A minibinder for a Sphingobium LprI family protein

This site asks a binder to do two kinds of chemistry side by side: cover exposed methionines, valines and leucines, and accommodate the acidic side chains next to them. The surface is mostly helical and belongs to a lysozyme inhibitor LprI family protein from Sphingobium, possibly just one domain of it. The binder has 64 residues in three helices. No binding has been measured here; every structure and outcome is a prediction.

Target sequence: MISLLLLSEVVRYAPPPCHEKGQAGEERCAAAELAKAEKRLSVAWSKAVQTLRDPARRNTTKAFGQTPINLLTTEQKSWRAWRDAHCDVMAYSMQGTSGEALVRYDCKTGMTLDRVRILEGVGAS

Starting binder: MPETVEERIARRFLRIAARAIEEGDFDKARETMDLLDRVYLDVVRGNEDLYERYRAIREFLEEQ

This is the structural model for those sequences.
């Protein structure tokens, strides 16, 4: 075991969150991270909608039926459809390998966390 | 700077390789690093933290 120092260094550079074993364990960890990001997205969405419904804004004049909430809702639907399609494209680079599902999960998680930051900005000013 | 989607993916592959090393499965570690190289090597080279992890793993595996 002459590489114990090198092995210890490698472990320090690969910190948790996954304590499950094997390929299936890594896939479950990646899926759980996406589920957590989806929960954060749901919370950020609710807060953004609440901000846009604030009565202190008095009224929202519609032009062709477009309110700020309607615009954000349309954007959210378009974003989700794009996220899912884009991550399918990214996962294709690993088609047929152990990496395919992991790429898809991590792509969706990263894009979802980016979207959370955008939605959290809706009420910031 | 927040990580890009590609950097997150590369970090996952590096974690999997490091975990395989910890478990003594060097074939799995090499397979994972080879997958990383095929798609994400440029991403790793452009990020100092990822590249340090990448080199540590490759140097260890070369000695096994």
């Amino acid at each position: 075991m002459i590489s114990l120092l090198l092995l210890s260094e490698v472990v320090r550079y690969a910190p948790p969150p996954c304590h499950e074993k094997g390929q299936a364990g890594e896939e479950r960890c990646a899926a759980a991270e996406l589920a957590k990001a989806e929960k954060r997205l749901s919370v950020a969405w609710s807060k953004a909608v609440q901000t846009l419904r604030d009565p202190a804004r008095r009224n929202t004049t519609k032009a062709f039926g477009q309110t700020p909430i309607n615009l954000l809702t349309t954007e959210q639907k378009s974003w989700r459809a794009w996220r899912d399609a884009h991550c399918d494209v990214m996962a294709y680079s690993m088609q047929g390998t152990s990496g395919e599902a992991l790429v898809r999960y991590d792509c969706k998680t990263g894009m979802t966390l980016d979207r959370v930051r955008i939605l959290e900005g809706v009420g910031a000013s | 700077m927040p990580e890009t989607v590609e950097e997150r993916i590369a970090r996952r592959f590096l974690r999997i390789a490091a975990r395989a090393i910890e478990e003594g499965d060097f074939d799995k570690a090499r397979e994972t690093m080879d997958l990383l190289d095929r798609v994400y090597l440029d991403v790793v080279r452009g990020n100092e933290d990822l590249y340090e992890r990448y080199r540590a793993i490759r140097e260890f595996l070369e000695e096994q």

Each round makes one mutation in the working design, the best binder so far, and compares the result with it.

Round 1 makes K28V, in the binder's second helix, and gives a predicted loss. Lys28 hydrogen bonds to the target's Gln23, whereas the short, nonpolar valine holds no steady contact. Losing that polar link is the likely cost, despite new contacts from the binder's Arg11 and Arg12.

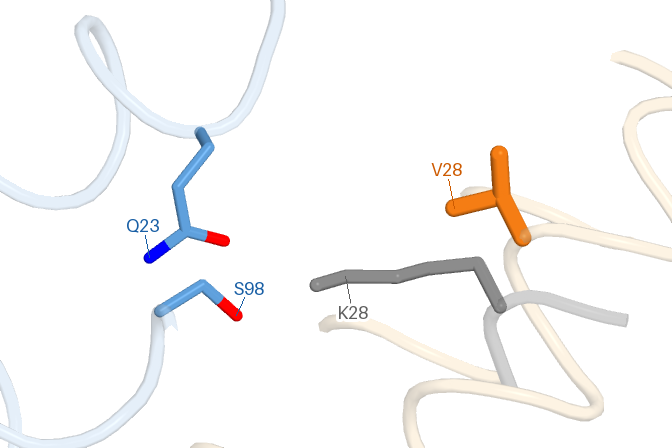
K28V near the target's Gln23 and Ser98, with the old side chain gray, the new one orange and target residues blue. These views use one predicted model apiece and draw its polar contacts as dashes; the text goes by what most predictions agree on, which may be fewer bonds.

In round 2, R12K in the first helix is expected to reduce affinity. Arg12 forms salt bridges with the target's Glu26, Glu33 and Asp106 and lies against its Ala30. Lysine keeps the charge but engages only Glu33 and Asp106, and the binder's Arg8 loses its own bridge to Asp106. The broader guanidinium group may span these acids more easily. The starting binder stays in place.

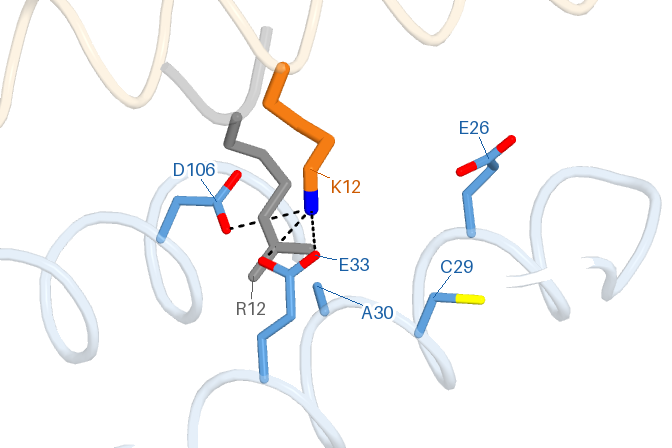
R12K with the target's Glu26, Ala30, Glu33 and Asp106.

Round 3 brings E23D, also in the first helix, which is predicted to bind better. Glu23 only grazes the target's Lys21, and the shorter aspartate has no steady partner in this model. The binder's Arg8 again loses its bridge to the target's Asp106, so the contacts do not explain the gain. E23D joins the working design.

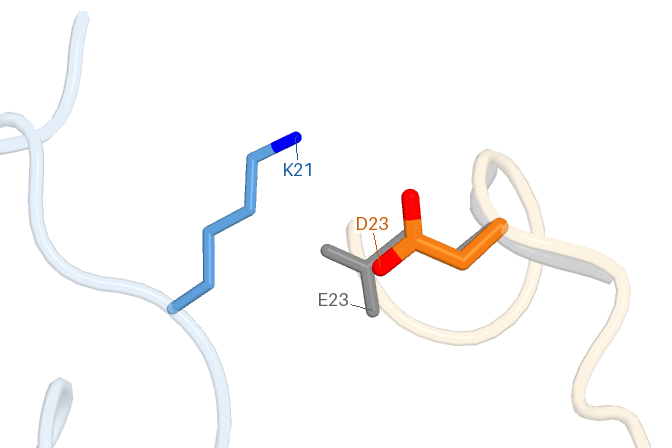
E23D beside the target's Lys21.

L35F, in round 4, gives a large predicted loss. Leu35, in the second helix, rests against the target's Met94 and Thr97. Phenylalanine keeps only Met94, and the binder's Lys28 loses its hydrogen bond to the target's Gln23. A flat, rigid ring probably fits this surface less well than branched leucine.

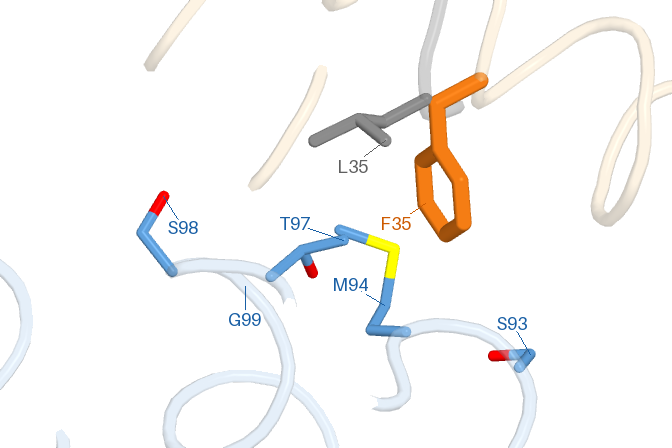
L35F with the target's Ser93, Met94 and Thr97.

With R38N in round 5, predicted affinity is much lower. Arg38 reaches from the second helix to hydrogen bond with the backbone of the target's Ser93; asparagine, presumably too short, makes no lasting contact. The binder's Arg8 picks up interactions, but its Val5, Ile9 and Arg53 each lose a packing partner, suggesting that the whole binder sits differently.

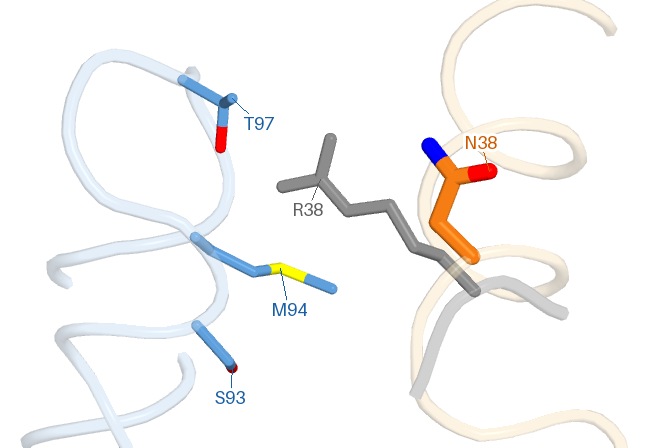
R38N near the target's Ser93, Met94 and Thr97.

Round 6 makes R12N, which is predicted to be tolerated, with no clear change. Arginine's three salt bridges give way to a hydrogen bond and packing with the target's Asp106 alone. Positive charge therefore seems dispensable here, and lost salt bridges cannot be the whole explanation for lysine's result. The contacts do not say why asparagine fares better, and the two were tried in slightly different backgrounds. Arg12 stays.

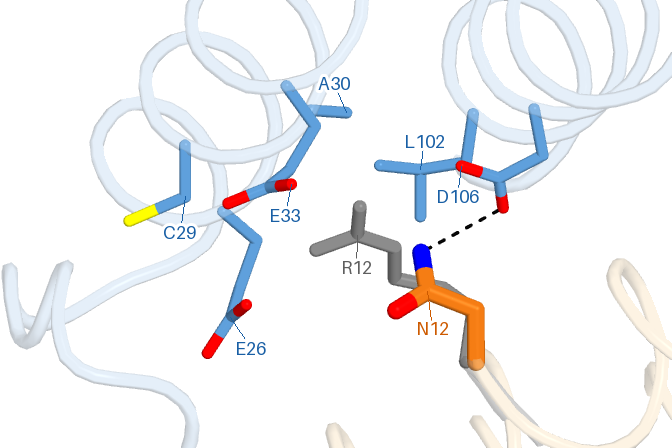
R12N with the target's Glu26, Glu33 and Asp106.

I9Y, in round 7, is predicted to be severely damaging. Ile9, in the first helix, nestles against the target's Val103, Asp106 and Cys107. The tyrosine variant cannot be placed on the target with confidence, so its contacts are unknown. A reasonable inference is that the spot has no room for a large, polar-tipped ring.

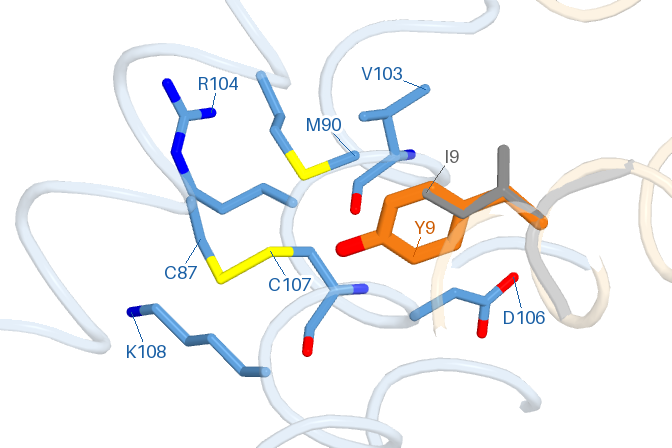
I9Y laid onto the earlier design's pose, with the target's Val103, Asp106 and Cys107.

Round 8 reverses a charge in the third helix with E59R, and predicted affinity is essentially unchanged. Glu59 brushes the target's Leu6, and arginine lies more fully against it. Neither forms a salt bridge with the target, which may be why the sign of the charge matters so little. The mutation is not kept.

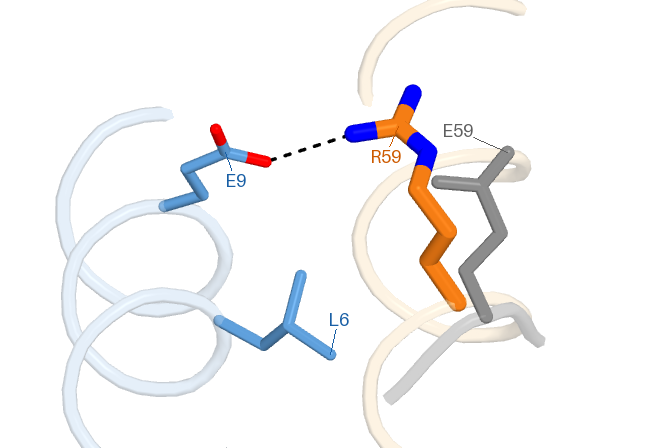
E59R near the target's Leu6 and Glu9.

In round 9, L35N is expected to reduce affinity sharply. Asparagine still touches the target's Met94 and Thr97, but sets a polar amide where leucine offered hydrocarbon. Shielding that amide from water without giving it a hydrogen bond is probably costly. The binder's Ile9 also loses contact with the target's Asp106 and Cys107, and new hydrogen bonds from its Arg15 and Lys28 do not compensate.

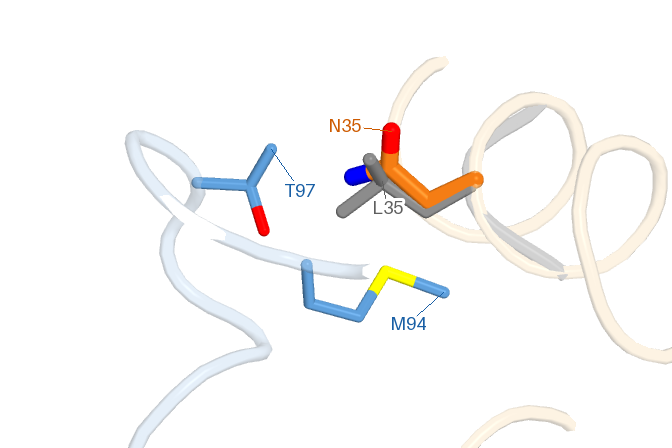
L35N with the target's Met94 and Thr97, the old binder laid onto the new pose.

The F13Y variant of round 10 is predicted to bind far worse. Phe13, in the first helix, lies against the target's Met94 and Val103, while tyrosine makes only glancing contact with its Gly99 and Val103. The binder's Ile9, Lys28 and Phe60 each lose an interaction too. The added hydroxyl seems to keep the ring from settling into this nonpolar patch.

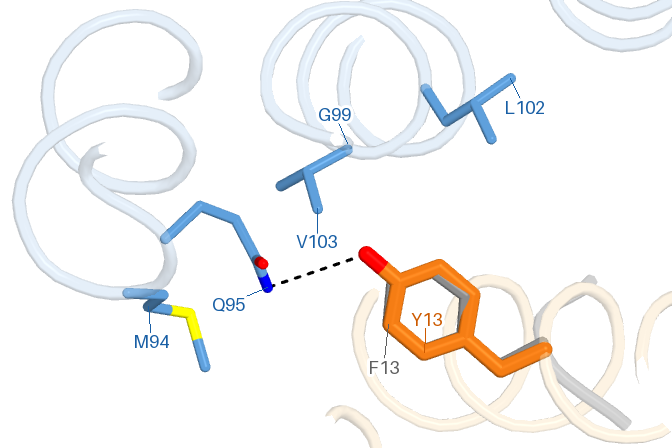
F13Y with the target's Met94, Gly99 and Val103.

Round 11 makes K28Y, with neither a predicted gain nor a loss. Tyrosine preserves the hydrogen bond to the target's Gln23, adds one to its backbone and lies against Gly22 and Gln23, while the binder's Phe60 lets go of the target's Ser3 and Leu6. Taken with the valine result, this suggests that reach and hydrogen bonding count for more here than charge. Lys28 remains.

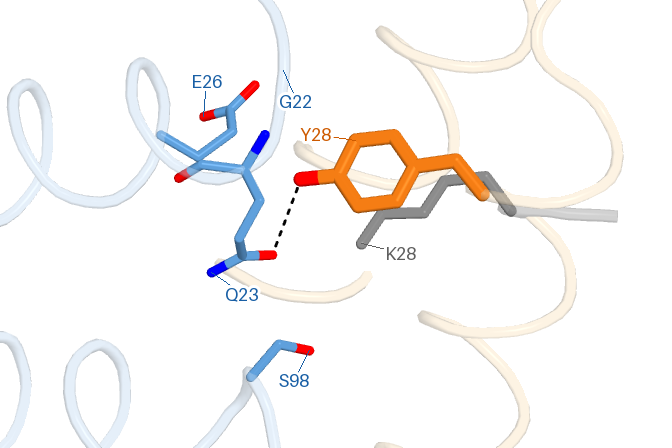
K28Y with the target's Gly22 and Gln23.

For I16V, in round 12, there is a predicted gain. Both side chains rest on the target's Glu26, so the difference appears elsewhere along the first helix: the binder's Arg12, Ala18 and Ile21 now meet the target's Leu102, Ala14 and Val10, respectively. Removing one methyl group may let this helix settle closer, although the binder's Phe60 loses the target's Ser3. The working design now carries E23D and I16V.

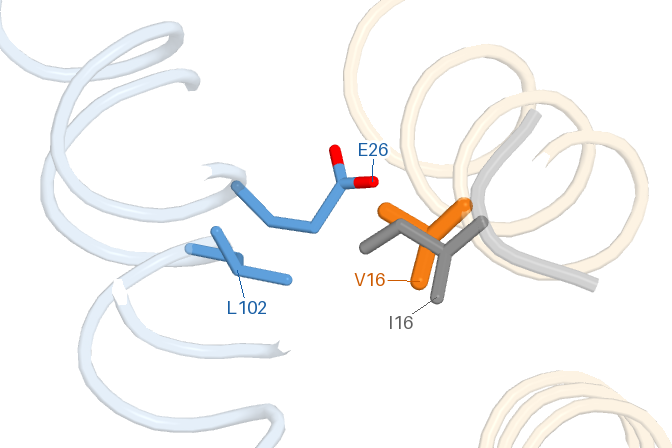
I16V with the target's Glu26 and Leu102.

Round 13, L35Y, lowers predicted affinity. Tyrosine keeps the target's Met94 and trades Thr97 for packing and a hydrogen bond with Ser93. That bond may explain why the penalty is milder than with phenylalanine. The binder's Arg12 and Arg15 gain salt bridges to the target's Glu26, but the contacts its Ala18 and Ile21 acquired with I16V disappear.

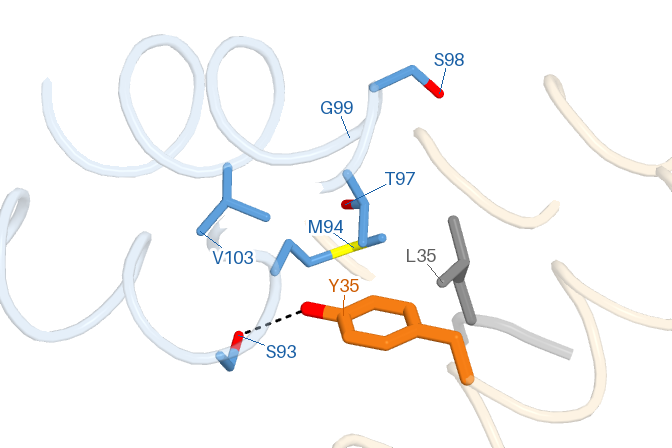
L35Y with the target's Ser93, Met94 and Thr97.

E52P, in round 14, leaves predicted affinity about where it was. Glutamate and proline alike only skim the target's Tyr13, and the binder's Val5 and Val39 each shed a contact. Proline often disrupts helices, but this peripheral spot in the third helix appears to accept it. The mutation is not carried forward.

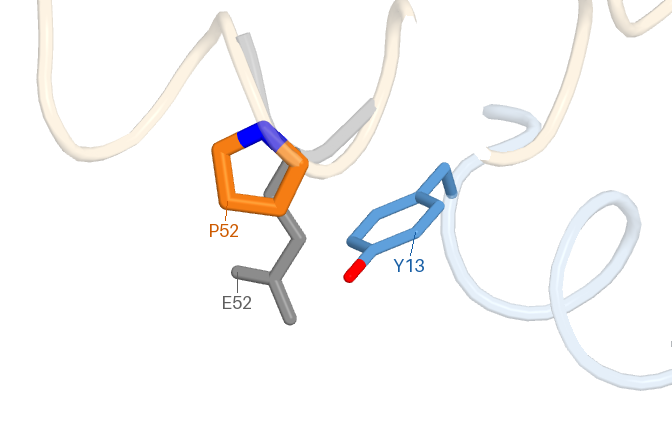
E52P beside the target's Tyr13.

Round 15 removes a charge from the second helix with E31Q, which is predicted to be neutral. Glu31 hardly touches the target's Ser98, and glutamine has no steady contact, so there is apparently little to lose. The binder's Arg19 gains a hydrogen bond to the backbone of the target's Pro15, without evident benefit. Glu31 stays.

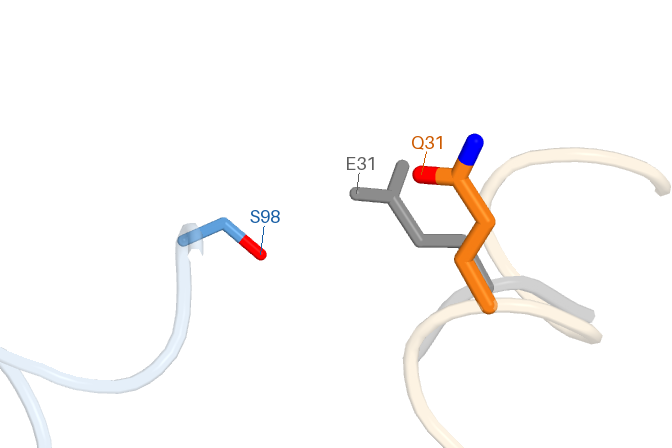
E31Q near the target's Ser98.

With L35A in round 16 comes a large predicted loss. Alanine touches the target's Met94 but no longer Thr97, probably leaving a gap where leucine sat. The binder's Ala18, Ile21 and Ile57 also lose their packing on the target's Ala14 and Val10. A smaller side chain thus serves no better than a larger one.

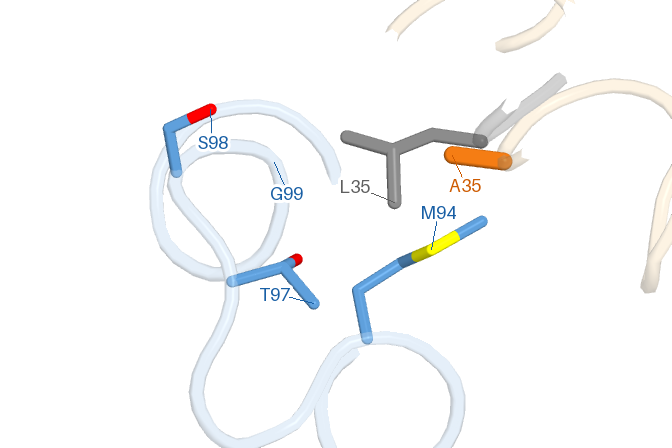
L35A with the target's Met94 and Thr97.

Round 17 makes L35F again, now alongside Val16, and the variant is predicted to bind much worse. As before, the ring keeps the target's Met94 and gives up Thr97. The binder's Glu6, Ala18 and Ile21 lose contacts, and new ones from its arginines do not make up the difference. The repeat points to a poor local fit in either background.

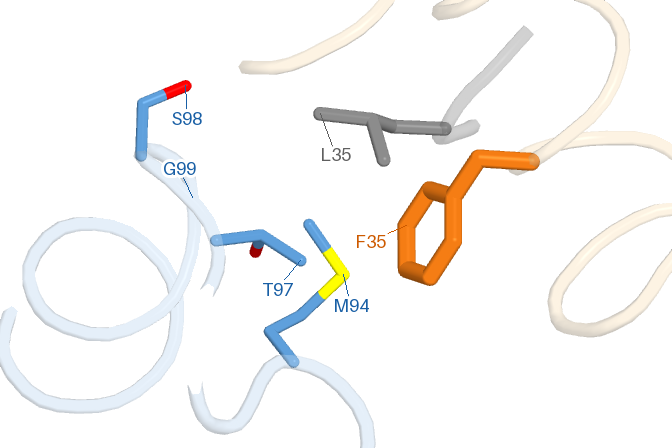
L35F with the target's Met94, Thr97, Ser98 and Gly99.

The best design overall carries E23D and I16V and is predicted to bind far better than the starting binder. Its interface is modelled with confidence, and here Asp23 does form a salt bridge with the target's Lys21, a possible reason for the gain that the round 3 model did not show.

Final binder: MPETVEERIARRFLRVAARAIEDGDFDKARETMDLLDRVYLDVVRGNEDLYERYRAIREFLEEQ

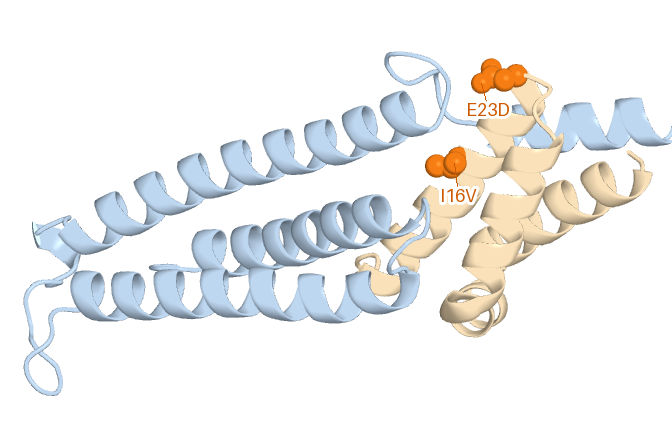
The final complex, with the target pale blue, the binder pale orange and the side chains that differ from the start as orange spheres.

The predictions favor a closely fitted nonpolar core: binder Ile9 against the target's Val103 and Cys107, Phe13 against its Met94 and Val103, and Leu35 against its Met94 and Thr97. They argue against tyrosine at 9 or 13 and against aromatic, polar or very small replacements at 35. Binder Val5, Val39, Tyr40, Ile57 and Phe60 extend the modelled packing, though none was varied.

Around that core, the predictions favor long hydrogen-bonding side chains on the binder: arginine at 38, near the target's Ser93, and lysine or tyrosine at 28, facing its Gln23. Shortening either is best avoided. Position 12, facing the target's Asp106, accepts arginine or asparagine better than lysine. Slightly smaller residues are preferred at 16 and 23, valine and aspartate respectively, while the peripheral positions 31, 52 and 59 offer some freedom but no predicted gain from the mutations tried.